# Single changes in an antibody Fv against a peptidoglycan binding-like domain

Target, from the peptidoglycan binding-like domain-containing protein of Calditerricola satsumensis: MVIDGPLFGYAGVEYRKLVRGDRGSLVVLVQNRLRAAGYYKGSCHGVFDGATEYAVKRFQRAWGLPVTGLIGWQDYVALGLIE

Starting Fv: VH: EVQLVESGGGLVQPGRSLRLSCAASGFTFSSYNMHWVRQVPGKGLEWVSGINLGGSLTGYVKSVKGRFTISRDNAKNSLYLQMNSLRAEDTALYYCVKADNDDDDGDFFDSWGQGTLVTVSS VL: DIQMTQSPSTLSASVGDRVTITCRASQSIEEFLAWYQQKPGKAPKFLIYKASKLYRGTPSRFSGSGDGTEFSLTISSLQPDDFATYYCLENYQLPRTFGQGTKVEIK

The site is largely helical and centres on two stretches of the target, R35 to K41 and Y54 to G64, along with A78. At the start, CDR-H1 and CDR-H2 gather around W63, CDR-H3 runs along A36 to K41, and the light chain meets Y54, R58 and R61 to W63.

Antibody residues are always marked heavy or light, and unmarked residues belong to the target. Numbering is sequential along each chain. Every structure and effect described comes from a computed prediction, not a measurement.

## Step 1: light L94S

Light L94S, in CDR-L3, ranks better than the starting design and is kept. The leucine rests against W63. Serine preserves that contact and adds a backbone-to-backbone hydrogen bond with R61, while light Q93 also settles against R61. The gain may come from how the loop's main chain sits.

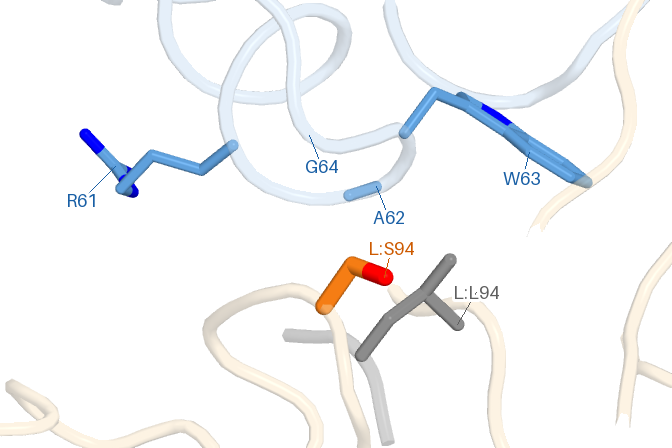
Light L94S beside R61 and W63, with the old side chain gray, the new one orange and target residues blue. Here and below, any dashes link polar atoms that lie close in one sampled model; a bond that most other predictions lack is treated as absent in the text.

## Step 2: heavy N101W

Heavy N101W, in CDR-H3, is predicted to weaken binding. Tryptophan keeps the asparagine's hydrogen bond to the A36 backbone and extends its packing from A37 to A36 and G38. Heavy D105 gains a backbone bond with G38, but CDR-H2 loses contacts with A37, F59 and A78. The large ring may be hard to accommodate here.

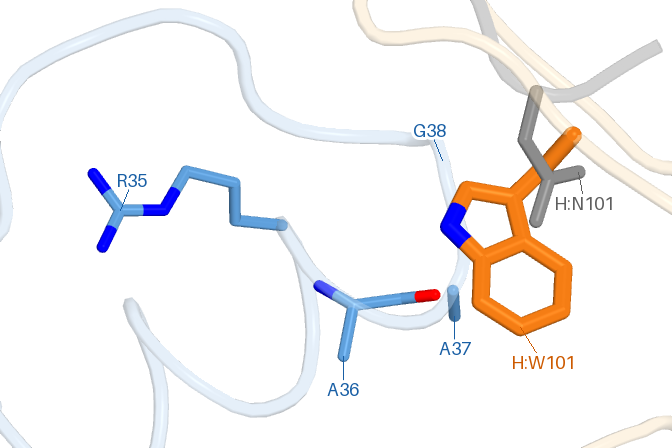
Heavy N101W with R35 to G38.

## Step 3: heavy D105E

Heavy D105E leaves the ranking about the same and is not kept. Either acid only grazes the target from this CDR-H3 position. R58 trades a hydrogen bond to the light N91 backbone for one to the heavy D104 backbone, apparently an even exchange.

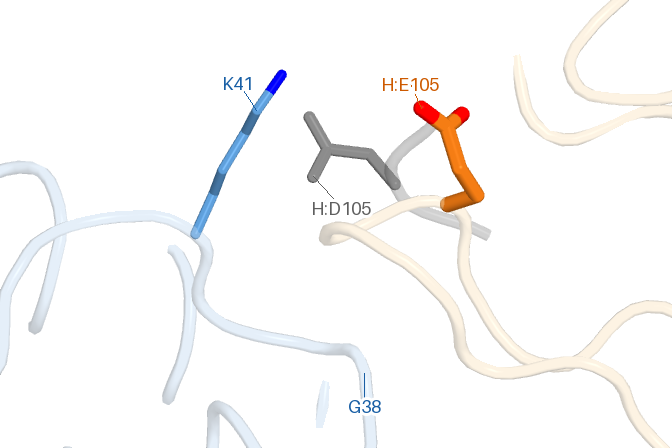
Heavy D105E with G38 and K41.

## Step 4: heavy G50V

With heavy G50V, in CDR-H2, the design ranks worse. Valine packs against W63, which glycine hardly reaches, and the heavy D105 backbone bonds to R58. However, heavy L53 leaves A37 and heavy S56 loses its hydrogen bond to A78. Filling this space may shift the surrounding loop.

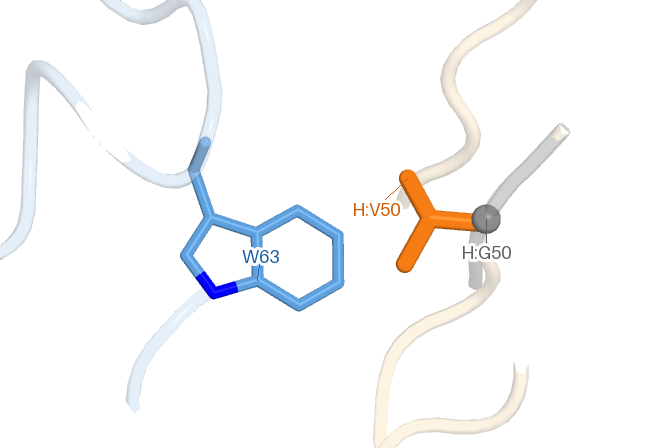
Heavy G50V beside W63, with the old binder laid onto the new pose.

## Step 5: heavy N101E

Heavy N101E is predicted to bind worse. Glutamate gives up both the hydrogen bond to A36 and the packing against A37. Heavy S56 picks up V77, while heavy L57 loses F59. A carboxylate cannot donate a hydrogen bond to a backbone carbonyl, and its charge probably suits this alanine and glycine patch poorly.

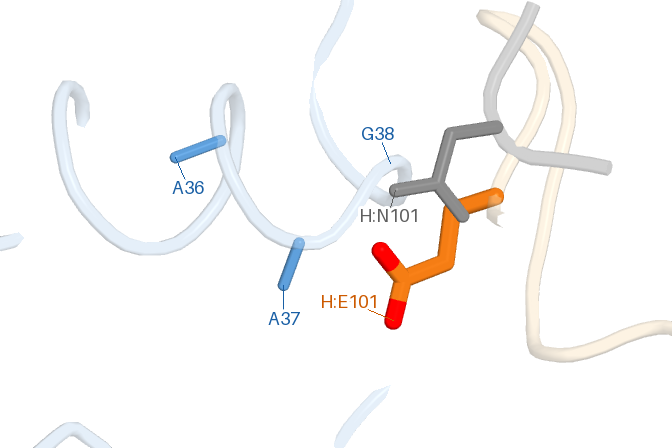
Heavy N101E with A36, A37 and G38.

## Step 6: light E30K

The charge reversal light E30K, in CDR-L1, ranks worse. Glutamate hydrogen-bonds to Y54, whereas the lysine variant cannot be placed reliably, so its contacts are unknown. A positive charge may be unwelcome near a helix carrying R58 and R61.

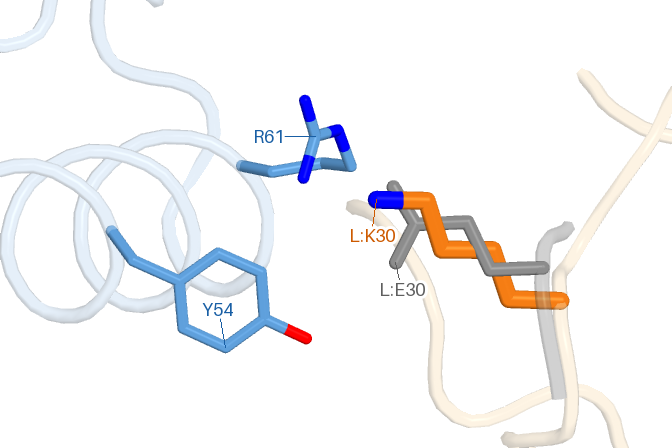
Light E30K with Y54 and R61.

## Step 7: light S94N

Light S94N is predicted to weaken binding greatly. Serine provides the backbone bond with R61 and sits against W63; with asparagine, the modelled complex is too uncertain to read. Size alone is an unlikely cause, since the similarly sized leucine fits in the starting design.

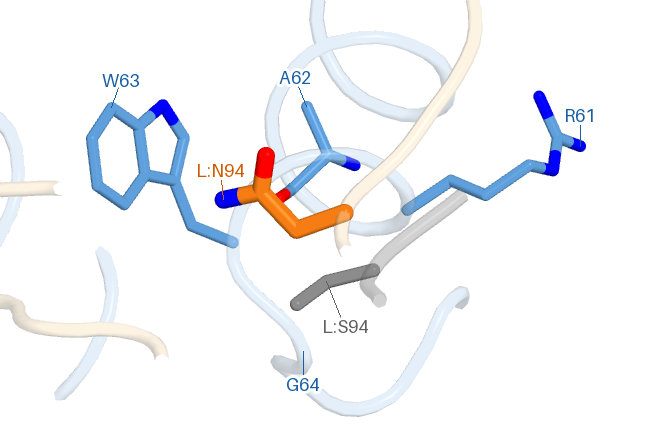
Light S94N with R61 to G64.

## Step 8: heavy T58V

Heavy T58V, in CDR-H2, makes little difference to the ranking and is set aside. Threonine and valine both merely brush W63, suggesting that the hydroxyl matters little. Elsewhere, heavy G106 gains a backbone bond with G38 and light N91 loses one to R58.

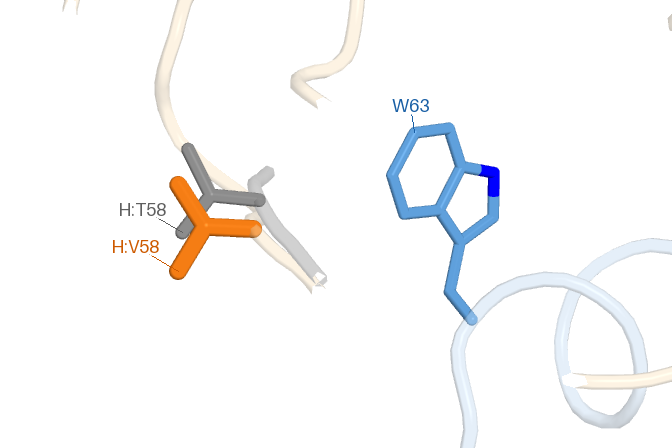
Heavy T58V near W63.

## Step 9: light Y92E

The design carrying light Y92E, in CDR-L3, is predicted to bind worse. Glutamate lies against R61 as tyrosine does and adds a salt bridge, with the same exchange of backbone bonds as in step 8. An exposed ion pair may not repay the loss of a broad aromatic face against the arginine.

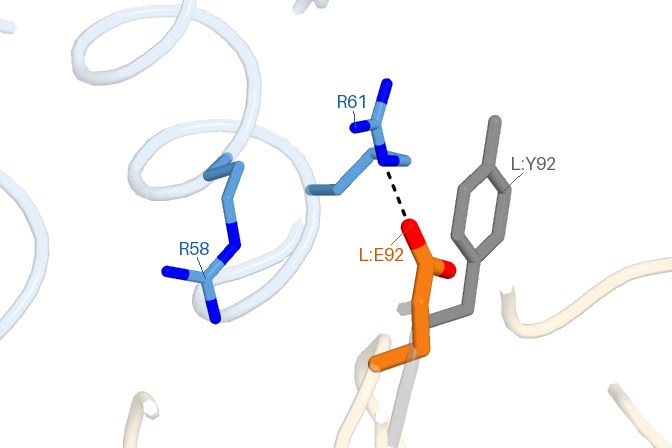
Light Y92E with R58 and R61.

## Step 10: light S94Y

Light S94Y ranks far worse. No dependable arrangement emerges to compare with the serine's contacts at R61 and W63. A ring could disturb the close approach of the two backbones, though that is conjecture.

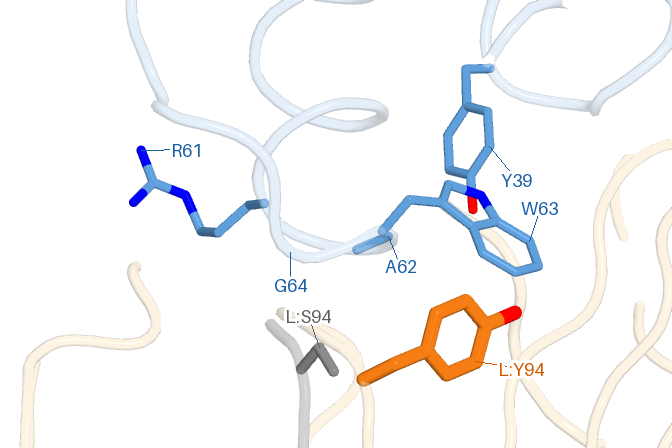
Light S94Y with Y39 and R61 to G64.

## Step 11: light Q93D

Predicted binding weakens with light Q93D, in CDR-L3. Both side chains pack against R61, but with aspartate the neighbouring light S94 loses its backbone bond to that arginine. This loss seems to outweigh a new bond between heavy G106 and G38.

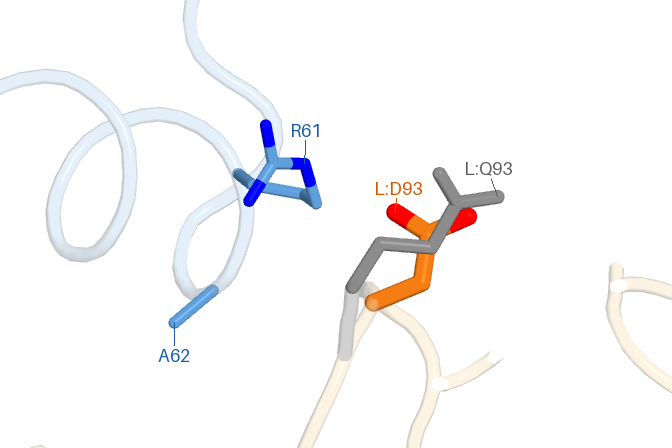
Light Q93D with R61 and A62.

## Step 12: light S94G

Light S94G is predicted to bind far worse, and the variant's position on the target is uncertain. Glycine removes the side chain that meets W63 and may loosen the backbone that bonds to R61. Smallness alone evidently does not account for serine's advantage.

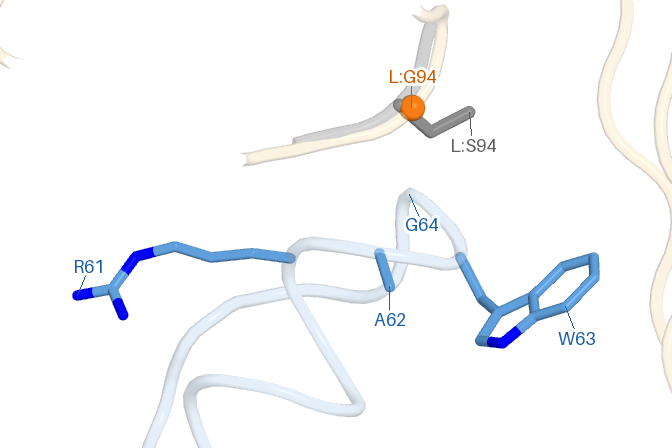
Light S94G with R61 to G64.

## Step 13: heavy G106W

Heavy G106W, in CDR-H3, ranks worse. Glycine only skims R58, whereas tryptophan lies against Y39 and A62. Heavy D105 gains a salt bridge with R58, and heavy L53 loses A37. These mostly added contacts do not explain the decline.

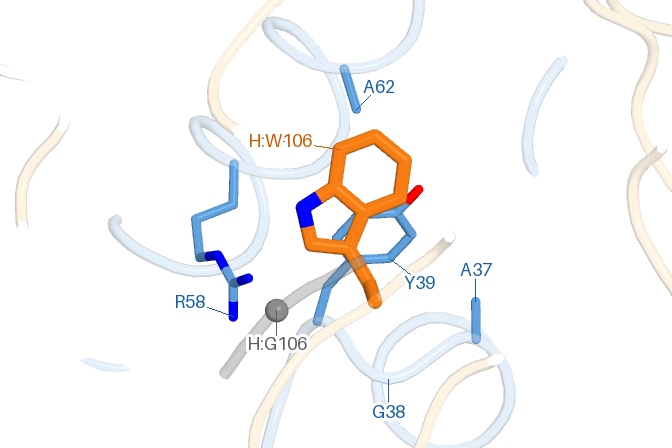
Heavy G106W with G38, Y39, R58 and A62.

## Step 14: heavy G106E

Heavy G106E is also predicted to weaken binding. Unlike glycine, glutamate packs against G38 and Y39 and forms a salt bridge with R58, but heavy L53 loses A37 and heavy S56 loses its bond to A78. Two very different replacements fare worse, which suggests that the loop benefits from glycine's flexibility or compactness.

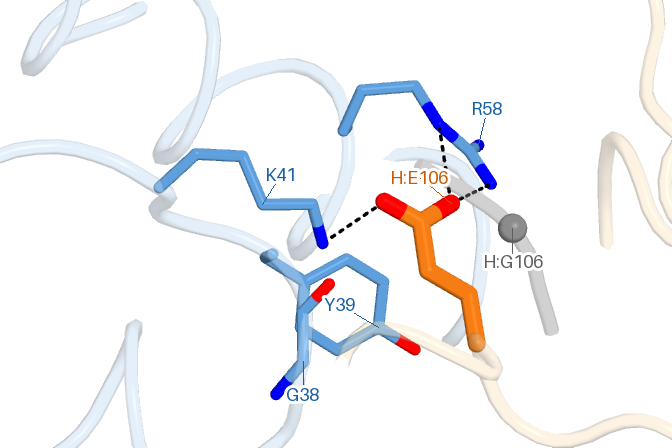
Heavy G106E with G38, Y39, K41 and R58.

## Step 15: heavy D107H

Heavy D107H, in CDR-H3, ranks better and joins light L94S in the best design so far. Aspartate makes only glancing contact with Y39 and R58. Histidine hydrogen-bonds to the G38 backbone and packs against G38 and Y39, with no contact lost elsewhere. A flat ring that can also donate a hydrogen bond appears well matched to this target loop.

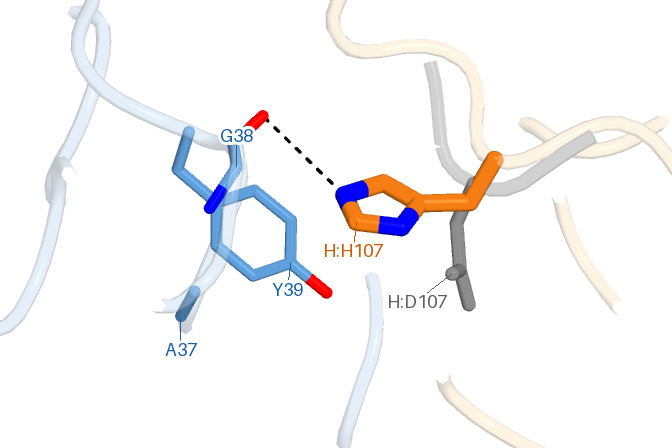
Heavy D107H with A37, G38 and Y39.

## Step 16: light S94W

Light S94W ranks far worse than the best design so far. The serine's contacts with R61 and W63 give way to a complex that cannot be modelled with confidence. As with asparagine, tyrosine and glycine, the result points to a narrow requirement for local shape and backbone geometry.

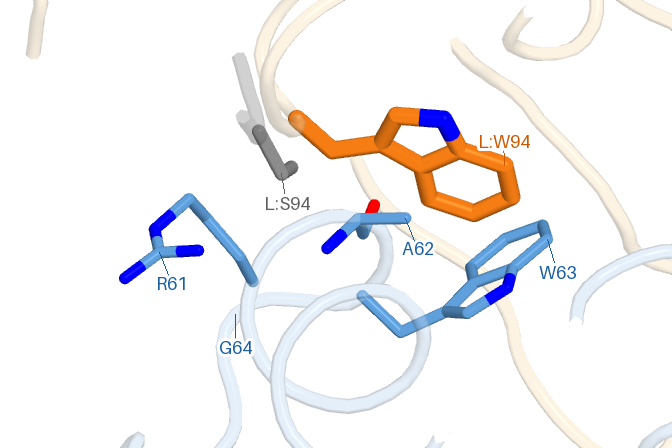
Light S94W with R61 to G64, the variant laid onto the earlier design's pose.

## Step 17: heavy N101F

Heavy N101F is predicted to bind far better and is kept. With heavy H107 present, the asparagine has only marginal contact with the target, whereas phenylalanine packs against A37 and G38. Heavy D104 gains a salt bridge with K41, and light E30 and light R96 gain packing against Y54 and A62, respectively. Heavy L53 loses A37, heavy S56 its bond to A78, and light Y92 its backbone bond to R58.

A nonpolar ring plausibly suits this patch of small residues. The same two CDR-H2 contacts disappear in several steps that rank worse, so their loss alone is unlikely to explain those results. Tryptophan's opposite outcome could reflect either its size or the absence of heavy H107 in step 2.

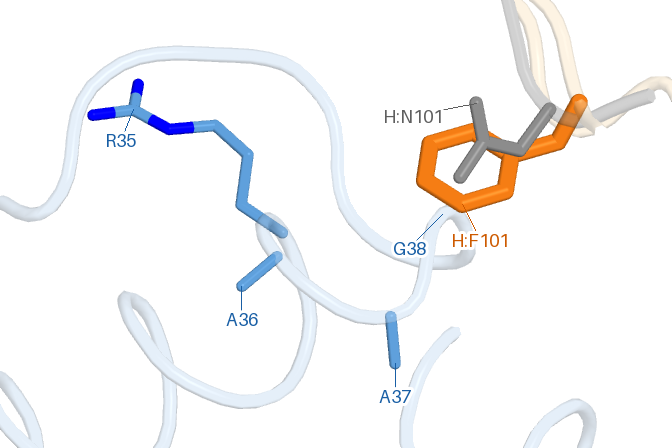
Heavy N101F with R35 to G38.

## Light L94S + heavy D107H + heavy N101F

The best design overall carries these three changes. It ranks far better than the start, and its interface is predicted with confidence.

Final Fv: VH: EVQLVESGGGLVQPGRSLRLSCAASGFTFSSYNMHWVRQVPGKGLEWVSGINLGGSLTGYVKSVKGRFTISRDNAKNSLYLQMNSLRAEDTALYYCVKADFDDDDGHFFDSWGQGTLVTVSS VL: DIQMTQSPSTLSASVGDRVTITCRASQSIEEFLAWYQQKPGKAPKFLIYKASKLYRGTPSRFSGSGDGTEFSLTISSLQPDDFATYYCLENYQSPRTFGQGTKVEIK

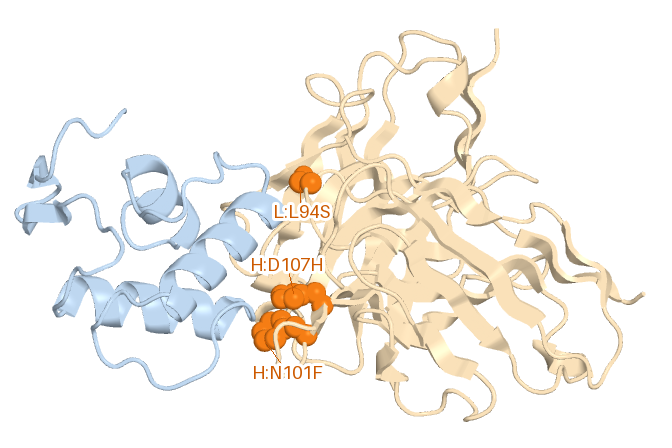
The final complex, with the target pale blue, the binder pale orange and the changed side chains as orange spheres.

The predictions favor a binder that surrounds W63, here with heavy N33, heavy N52, heavy L57 and light S94, and covers A37 to Y39 with rings: a nonpolar one at heavy 101 and a hydrogen-bonding one at heavy 107. Along the arginine-bearing helix, they favor aromatic light F32 against R58, light Y92 and light Q93 against R61, and serine at light 94, whose backbone bonds to R61. Light R96 bonds to the A62 backbone, while acids at light 30, heavy 104 and heavy 105 meet Y54, K41 and R58, respectively.

They disfavor replacing light S94, adding side chains at heavy G50 or heavy G106, and placing lysine at light 30. Despite the site's positive charges, new acids at light 92, light 93, heavy 101 and heavy 106 all rank worse, even where a salt bridge forms. Close fit against the target's backbone appears to count for more than added charge.